Target, the cell division protein ZapA from Gammaproteobacteria: MSRSKENKPIAVTILGEEYMVACAPDEEEELQASAQYLHQKMREIRTSGRIISNEHVAVMAALNITHEMLQAQAEKESVADDITPRLRSVREKVEAALNESNQLEL

Starting antibody Fv: VH: EVQLVESGGGLVQPGGSLRLSCAASGFTISNNDMSWVRQAPGKGLEWVATIVGLIPKTYYLDSVKGRFTISRDSSKNTLYLQMNSLRAEDTAVYYCAPDDNPGFQYWGQGTLVTVSS VL: DIQMTQSPSSLSASVGDRVTITCKASQNINKEVAWYQQKPGKAPKTLIYLASKLDTGVPSRFSGSGSGTDFTLTISSLQPEDFATYFCLQYYNARNTFGQGTKVEIK

In silico complex, binder last:
């Protein structure tokens, strides 16, 4: 029986609450960085908003992050349209390497 | 081991400027919310400013907004507080602390700012 | 902003006494309260976070409770090293606010 990887439960803390998330060992650092970003977004919403539930704050954070992601994709596609395929390939490899080591540095 | 070392405090006249520094080791400040908290002599603790780690957002106590600027240099792992138009009521020990874990778990030793003529 | 009203402002107690300090938030802040101890000339030290969780190395005579708006720090049997000033903090949002502090003095 072949198994390509083994996920383990990793604790992630967001707004003081712990969540157990199944995660491959080589993805743990990226998971923690993602949780930190979400935590900071949720606190931003709480700081600018009224008293609301964590569920509502989480939904608002997800919408904001989704919007930022879609804007970043549109901007990336616009730049890529002006770059030869070879330069795009090099940029993607550099971005992947940076994301593996420094994925939350924007 | 997490360490935070504040510096840059001193004596300054009203209307003057100072820049505080907080050198951090044992964690990366650009990933964390970082705060300045002050304590006037014989008084309680007062939050001053926060810079959010991964999002370009800052927050300020109302009485310092427009006069103080929180910033950081990721390459030096150092937090800054630029204080302009200083007033006597700004006299305090200034602490830096990460605010990104549950509350302020780690504190520096503080740096004293005295504003007097 | 969220106000944290801490009481009492000071108290006198003897070694062995049970001491209770309260903080009331001006709005629901779930459990996002921390408690700090500060001795003269020193930086604050974390005791409790998330209303009731002891920070590493904090003696078990310290306990915290509460949720929503009303929070309590309890020292079950006061020791000589516990004479200090105590502060609550809300970290529910990024505009943190502290209680005014409670000075615990030897009687």
């Amino acid at each position: 029986m072949s198994r390509s990887k083994e996920n383990k439960p990793i604790a992630v803390t967001i707004l003081g609450e712990e969540y157990m998330v199944a995660c491959a060992p080589d993805e743990e650092e990226e998971l923690q960085a993602s949780a930190q970003y979400l935590h900071q977004k949720m606190r931003e919403i709480r700081t600018s908003g009224r008293i609301i539930s964590n569920e509502h704050v989480a939904v608002m954070a997800a919408l904001n992050i989704t919007h930022e992601m879609l804007q970043a994709q549109a901007e990336k596609e616009s730049v890529a349209d002006d770059i030869t395929p070879r330069l795009r390939s090099v940029r993607e490899k550099v971005e992947a390497a940076l994301n593996e080591s420094n994925q939350l540095e924007l | 081991e997490v360490q935070l070392v504040e510096s840059g405090g001193g004596l300054v006249q009203p209307g003057g400027s100072l820049r505080l520094s907080c050198a951090a080791s044992g964690f990366t400040i650009s990933n964390n919310d970082m705060s300045w908290v002050r304590q006037a002599p014989g008084k309680g603790l007062e939050w001053v400013a926060t810079i959010v780690g991964l999002i370009p957002k800052t927050y300020y106590l109302d009485s310092v907004k427009g006069r103080f600027t929180i910033s950081r240099d990721s390459s030096k792992n150092t937090l800054y507080l630029q204080m302009n138009s200083l007033r006597a009521e700004d006299t305090a020990v200034y602490y830096c602390a990460p605010d990104d874990n549950p509350g302020f778990q780690y504190w520096g030793q503080g740096t004293l700012v005295t504003v007097s003529s | 902003d969220i106000q944290m009203t801490q009481s009492p402002s000071s108290l006198s107690a003897s070694v062995g006494d049970r001491v209770t300090i309260t903080c009331k938030a001006s709005q629901n802040i779930n459990k996002e309260v921390a408690w700090y101890q500060q001795k003269p000339g020193k930086a604050p030290k974390t005791l409790i976070y998330l209303a009731s969780k002891l920070d590493t190395g904090v003696p078990s005579r310290f306990s915290g409770s509460g949720s929503g708006t009303d929070f309590t720090l309890t020292i079950s049997s006061l020791q000589p090293e516990d004479f200090a000033t105590y502060f609550c903090l809300q970290y529910y949002n990024a505009r943190n606010t502290f209680g005014q502090g409670t000075k615990v003095e030897i009687k």

The site on ZapA centres on a helical face bearing Gln36, Tyr37, Gln40, Lys41, Arg43, Glu44, Arg46 and Thr47. It is flanked by strand and loop residues from Thr13 to Glu17 and by a loop containing Ile51. Nothing here has been assayed: all structures and effects on binding are model predictions. Numbering is sequential along each chain. Each mutant is built on and compared with the template, the best design up to that point.

The first mutant is light-chain Y91S, in CDR-L3, where the tyrosine only grazes target Arg43. Its predicted classification is affinity-neutral, and the template stays. The Ser91 backbone and light-chain Asn96 both form hydrogen bonds to Arg43, without a net benefit. The aromatic ring appears dispensable here.

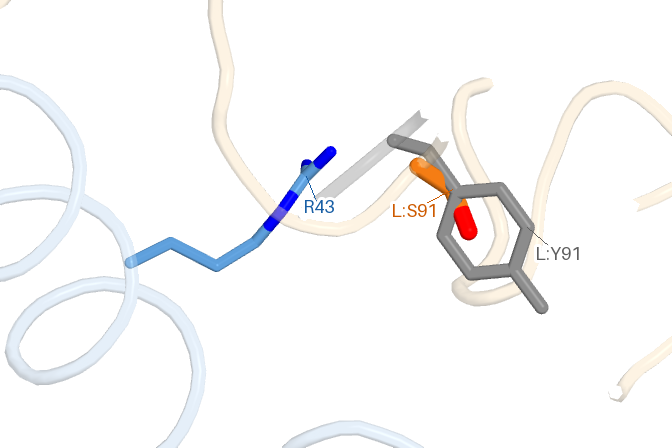
Light-chain Y91S beside target Arg43, with the old side chain in gray, the new one in orange and target residues in blue. Each close-up shows one of several predicted models, with close polar atoms joined by dashes; only those that persist from model to model count as bonds in the text.

Light-chain Y91R replaces the same tyrosine near target Arg43. From what the model says, it likely diminishes binding, and it is dropped. No reliable pose emerges, but repulsion between the new arginine and Arg43 would explain why serine is tolerated and arginine is not.

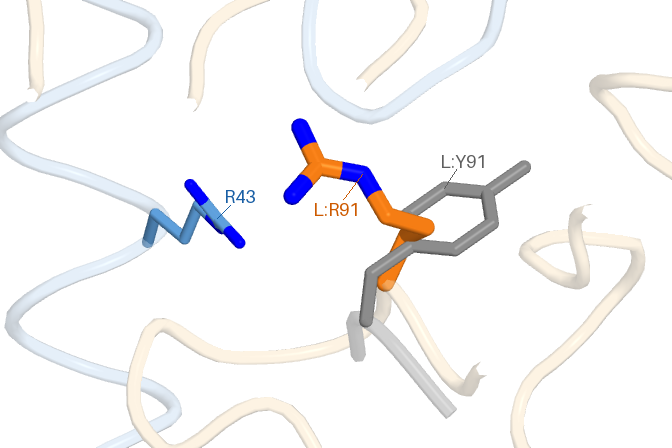
Light-chain Y91R and target Arg43.

Heavy-chain I55E is combined with light-chain E32Q/Y92N/R95P. Ile55 rests against target Tyr37, Gln40 and Lys41, Glu32 and Tyr92 both engage target Arg46, and Arg95 lies on target Thr47. The bottom line is much poorer predicted binding, and the mutant is discarded. The model cannot place it with confidence. Hydrophobic packing, a salt bridge and CDR-L3 flexibility are all at stake, so no single cause can be assigned.

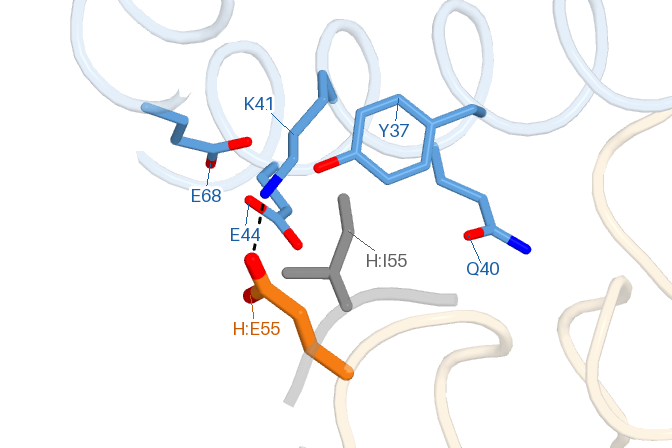
Heavy-chain I55E with target Tyr37, Gln40, Lys41, Glu44 and Glu68.

The next mutant pairs heavy-chain N31K with light-chain R95F. Asn31 hydrogen-bonds through its backbone to target Gln40, and Arg95 contacts target Thr47. The model classifies the pair as affinity-enhancing, and it becomes the template. Both contacts persist, and light-chain Asn96 gains a hydrogen bond to Arg43, although heavy-chain Ile55 leaves target Tyr37 and light-chain Gln27 leaves target Ile51. Phenylalanine may suit the threonine methyl group while removing a positive charge from an arginine-rich site, but neither substitution is tested alone.

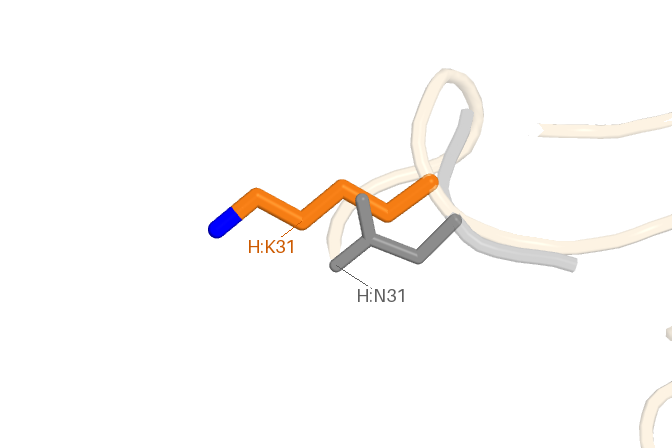
Heavy-chain N31K, with no target residue close enough to be drawn.

In heavy-chain I29L/N101D, the original Ile29 has no stable target contact, while Asn101 in CDR-H3 bonds to the backbone of target Thr13 and lies against Thr13 and His39. The model suggests no appreciable effect on binding, so the template is unchanged. Leu29 makes no stable contact either. Asp101 keeps His39 and bonds to the backbone of target Gly16 instead, apparently an even exchange.

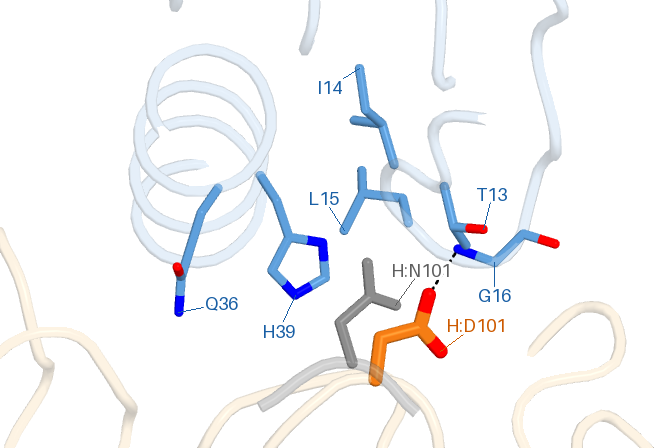
Heavy-chain N101D with target Thr13 to Gly16, Gln36 and His39.

Heavy-chain D33S/I55V/Y59D is tested with light-chain L50F. Asp33 bonds to target Gln40 and forms a salt bridge with Arg43. Ile55 contacts target Gln40 and Lys41, Tyr59 covers Thr47, and Leu50 meets Gly16. The net prediction is poorer binding, and the substitutions are not kept. No dependable pose is available. Removing a countercharge for Arg43 and the ring over Thr47 could both contribute.

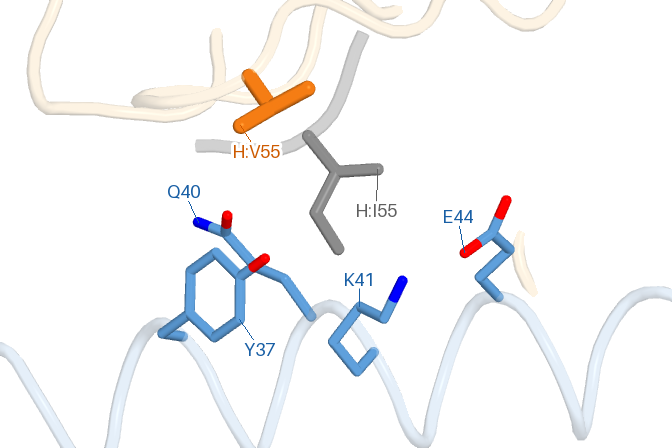
Heavy-chain I55V, laid onto the template's pose, with target Tyr37, Gln40, Lys41 and Glu44.

Heavy-chain G53F alters a CDR-H2 glycine that makes only glancing contact with target Gln40. The predicted classification is strongly affinity-reducing, and glycine is retained. The pose is too uncertain to read. A ring may not fit so close to the helix, or the loop may need a backbone conformation that glycine permits. A residue with little direct contact can thus still matter greatly.

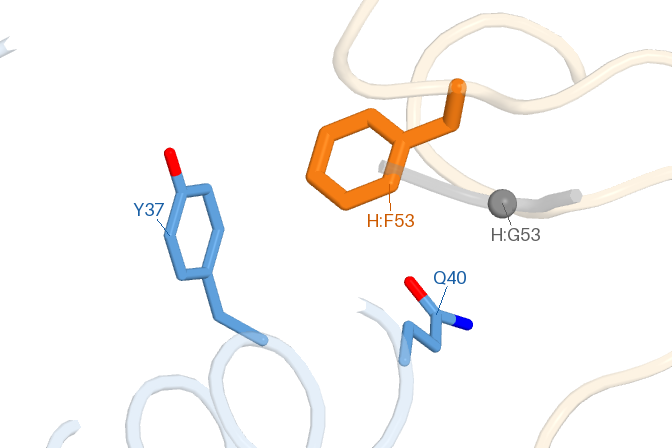
Heavy-chain G53F with target Tyr37 and Gln40.

Light-chain Y91Q/N93Q changes residues whose backbones both bond to target Arg43 in the current template; Asn93 also touches target Thr47. According to the model, it likely weakens binding, and it is set aside. The glutamines preserve these contacts, but the heavy chain shifts. Its Asp33 loses the Arg43 salt bridge, Lys31 loses target Gln40, and Leu54 loses target Gln36. New contacts elsewhere, including a hydrogen bond from Asp33 to Gln36, seem not to compensate.

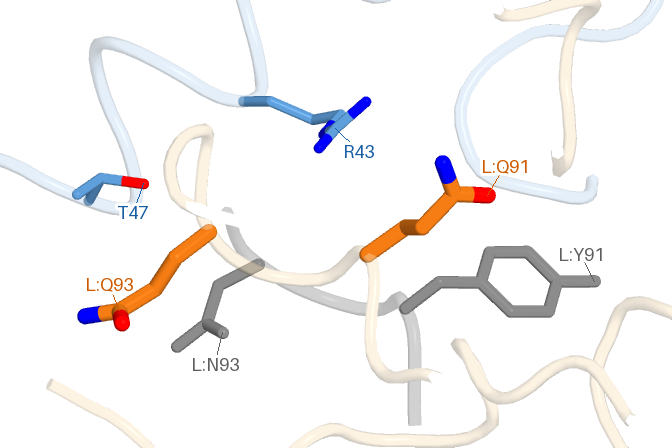
Light-chain Y91Q/N93Q with target Arg43 and Thr47.

Heavy-chain V52Y/I55V/N101G is joined with light-chain E32Q. Val52 and Ile55 flank target Gln40, Asn101 contacts target Thr13 and His39, and Glu32 pairs with target Arg46 while touching Leu15 and Gly16. Overall, predicted binding is poorer, and the template stands. Tyr52 reaches target Arg43 and Glu44, and Val55 stays on the helix, but Gly101 has no lasting contact. Gln32 offers Arg46 a hydrogen bond in place of the salt bridge. Light-chain Tyr91 and Tyr92 also lose their backbone bonds to the target arginines, which may outweigh the added packing.

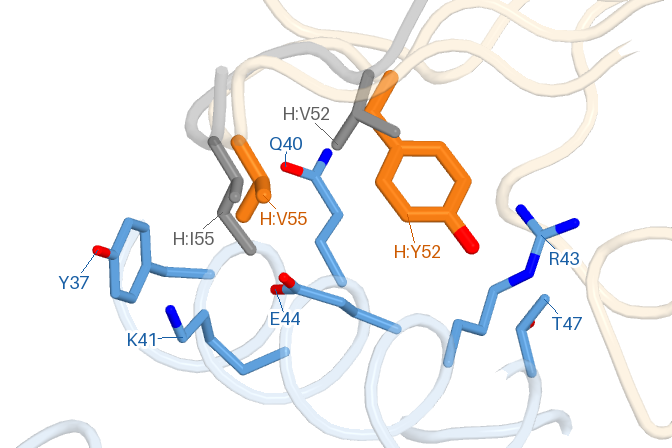
Heavy-chain V52Y/I55V with target Tyr37, Gln40, Lys41, Arg43, Glu44 and Thr47.

Heavy-chain Y59W/D99N comes with light-chain E32A/Y91L. Tyr59 lies over target Thr47, Asp99 and Glu32 form salt bridges with target Arg43 and Arg46 respectively, and the Tyr91 backbone bonds to Arg43. The mutant is computed to be affinity-reducing and is not carried forward. Trp59 extends to target Glu44, but Asn99 only brushes Arg43, and Ala32 and Leu91 make no stable contact. Light-chain Tyr92, Asn93 and Asn96 lose their bonds to the arginines too. Unravelling of this polar network is the likely cost.

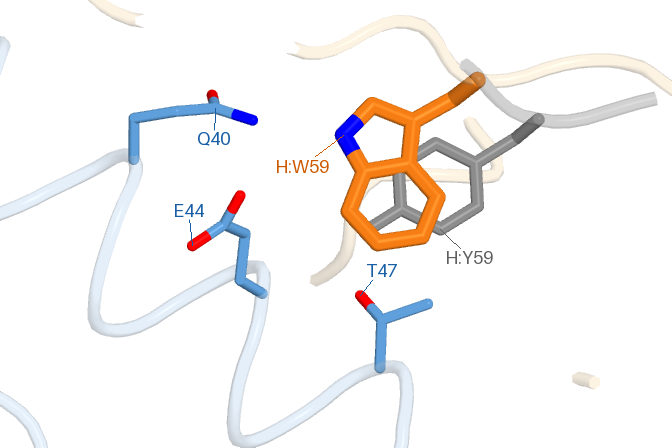
Heavy-chain Y59W with target Gln40, Glu44 and Thr47.

Heavy-chain I55L accompanies light-chain N30G/Y92F/F95P. Ile55 contacts target Gln40 and Lys41, Asn30 skims target Arg46 and Asn54, Tyr92 lies along Arg46, and Phe95 meets target Thr47. The model indicates that binding likely falls, so the template remains. Leu55 and Phe92 keep their predecessors' contacts, whereas Gly30 and Pro95 have no steady partners. The salt bridge from heavy-chain Asp33 to target Arg43 also breaks. Both Pro95 mutants fare badly, which is consistent with a disturbed CDR-L3, though each carries other substitutions.

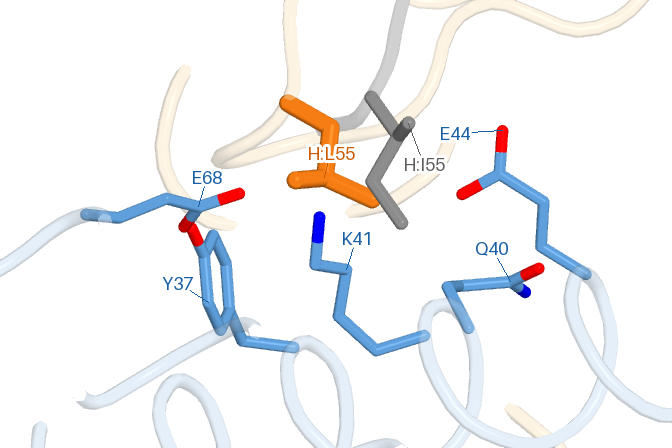
Heavy-chain I55L with target Tyr37, Gln40, Lys41, Glu44 and Glu68.

Light-chain A94Y changes a CDR-L3 alanine that touches target Thr47 and bonds to it through the backbone. The upshot is improved predicted binding, and this mutant becomes the template. Tyr94 keeps the backbone bond and lays its ring against target Arg43 and Glu44. Heavy-chain Asp33, Ile55 and Lys57 add packing against target Gln40, Tyr37 and Glu44 respectively. A neutral aromatic ring probably suits this spot because it covers the long side chains of an oppositely charged pair without repelling either.

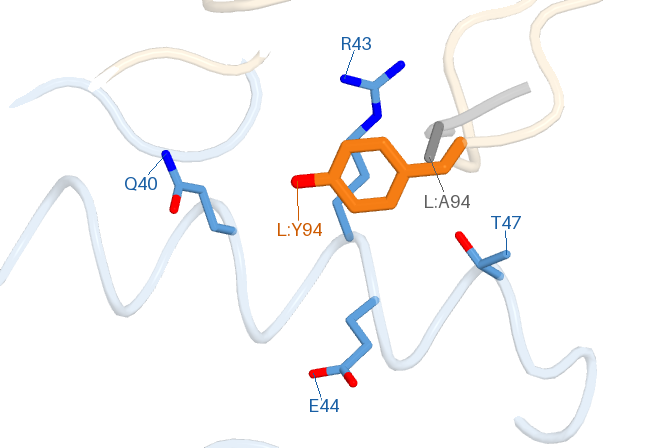
Light-chain A94Y with target Gln40, Arg43, Glu44 and Thr47.

In heavy-chain L54Q/D100R, the original Leu54 spans target Gln36, Tyr37 and Gln40, and Asp100 hydrogen-bonds to Gln36. The computed classification is affinity-neutral, and the template is kept. Gln54 retains Tyr37 and Gln40, including a backbone bond to the latter, while Arg100 finds no stable partner. Heavy-chain Lys57 loses a salt bridge to target Glu44, and light-chain Asn96 loses its bond to Arg43. The contacts do not explain why this costs so little, but Gln36 appears to be a secondary partner.

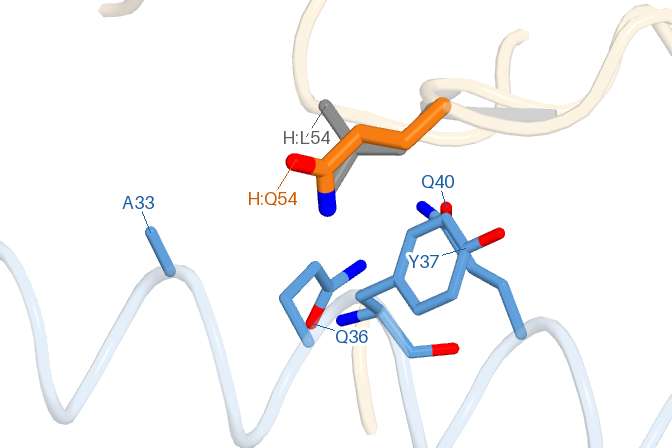
Heavy-chain L54Q with target Ala33, Gln36, Tyr37 and Gln40.

Light-chain N28V/N30M/L50R/Y94Q spans all three light-chain loops. Asn28 grazes target Ile52, Asn30 bonds to target Ile52 and Asn54, Leu50 meets target Gly16, and Tyr94 covers target Arg43 and Glu44. From the model, binding is likely diminished, and the mutant is dropped. Val28 settles against Ile52 and Arg50 bonds to the Gly16 backbone, but Met30 loses the hydrogen bonds. Gln94 contacts Glu44 and Thr47 but leaves Arg43, as does the salt bridge from heavy-chain Asp33. A weaker hold on Arg43 is again a plausible cause.

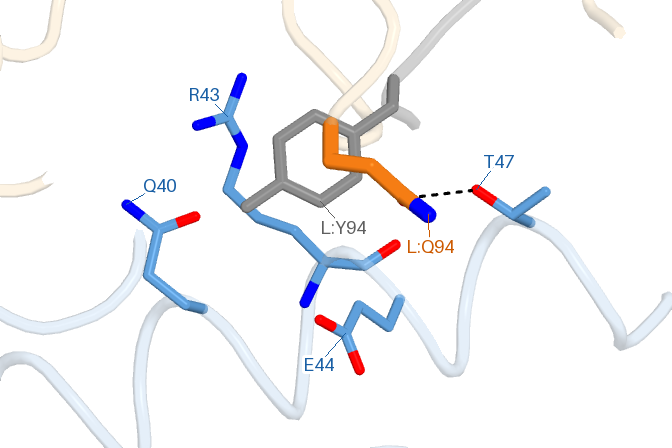
Light-chain Y94Q with target Gln40, Arg43, Glu44 and Thr47.

Heavy-chain I29L/N101D/P102H is combined with light-chain E32F. Ile29 and Pro102 have no stable target contacts, Asn101 bonds to target Thr13, Gly16 and His39, and Glu32 forms its salt bridge with target Arg46. On balance, predicted binding improves, and all four substitutions enter the template. Phe32 lies against target Leu15 and Arg46, while Asp101 contacts Leu15 and bonds to the Gly16 backbone. Light-chain Lys31 also bonds to Gly16, and heavy-chain Asp100 releases target Gln36.

Since I29L/N101D was neutral on an earlier template and His102 has no stable contact, Phe32 is the likeliest contributor, though it is not isolated. Its ring may replace the salt bridge with hydrophobic and cation–π contacts, which the glutamine and alanine tried here could not supply as well.

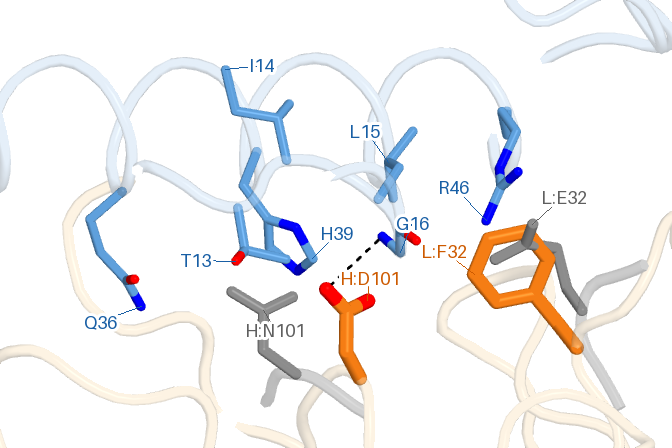
Heavy-chain N101D and light-chain E32F with target Thr13 to Gly16, Gln36, His39 and Arg46.

Light-chain L50F/Y94R replaces the leucine on target Gly16 and the tyrosine over target Arg43, Glu44 and Thr47. Its predicted classification is strongly affinity-reducing, and it is discarded. Phe50 extends to target Thr13. Arg94 gains a salt bridge with Glu44 and a bond to target Gln40, but brings its positive charge close to Arg43. Heavy-chain Asp33 loses its salt bridge to that arginine, and heavy-chain Lys31 loses its backbone bonds to the helix. Repulsion probably outweighs the new pairing, although Phe50 may share the blame.

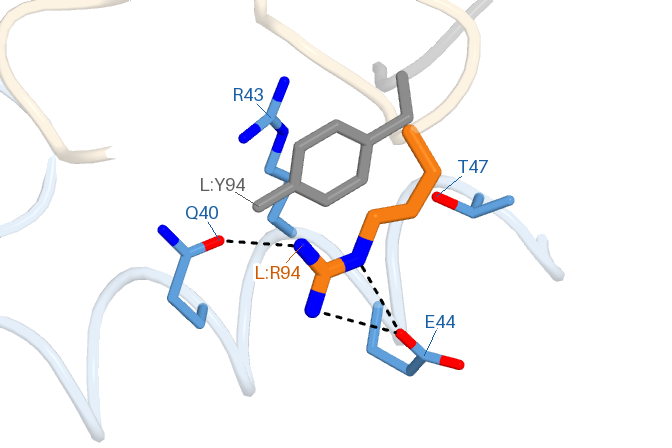
Light-chain Y94R with target Gln40, Arg43, Glu44 and Thr47.

The best design overall carries heavy-chain I29L/N31K/N101D/P102H and light-chain E32F/A94Y/R95F. It is predicted to bind far better than the starting Fv, with moderate confidence in the modelled interface.

Final sequence: VH: EVQLVESGGGLVQPGGSLRLSCAASGFTLSKNDMSWVRQAPGKGLEWVATIVGLIPKTYYLDSVKGRFTISRDSSKNTLYLQMNSLRAEDTAVYYCAPDDDHGFQYWGQGTLVTVSS VL: DIQMTQSPSSLSASVGDRVTITCKASQNINKFVAWYQQKPGKAPKTLIYLASKLDTGVPSRFSGSGSGTDFTLTISSLQPEDFATYFCLQYYNYFNTFGQGTKVEIK

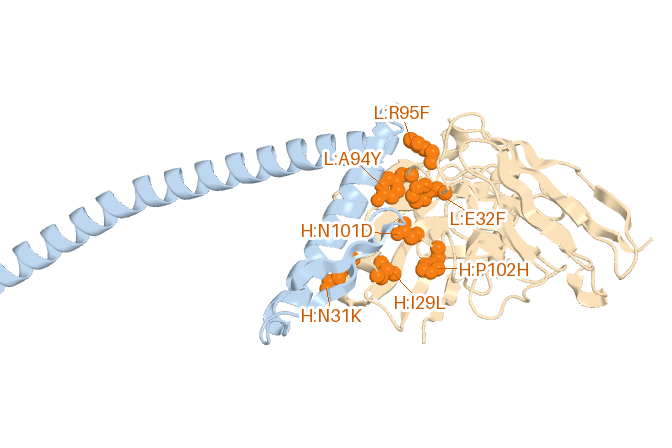
The final complex, with the target in pale blue, the binder in pale orange and side chains that differ from the start as orange spheres.

The predictions favor a binder organized around target Arg43, with acidic partners at heavy-chain Asp33 and Asp99 and hydrogen bonds from light-chain Asn93 and Asn96. Around this core they favor aromatic side chains: light-chain Tyr94 over target Arg43 and Glu44, light-chain Phe32 and Tyr92 against target Arg46, and light-chain Phe95 and heavy-chain Tyr59 at target Thr47. Of these, only Tyr94 is supported by a single substitution. Heavy-chain Val52 and Ile55 provide aliphatic packing around target Gln40, while heavy-chain positions 54 and 100 appear more tolerant.

The predictions disfavor a bulky ring in place of heavy-chain Gly53 and positive charge near target Arg43, at light-chain position 91 and probably 94. Less certainly, they disfavor proline at light-chain position 95. Added contacts do not appear to pay when they come at the expense of the Arg43 salt bridges.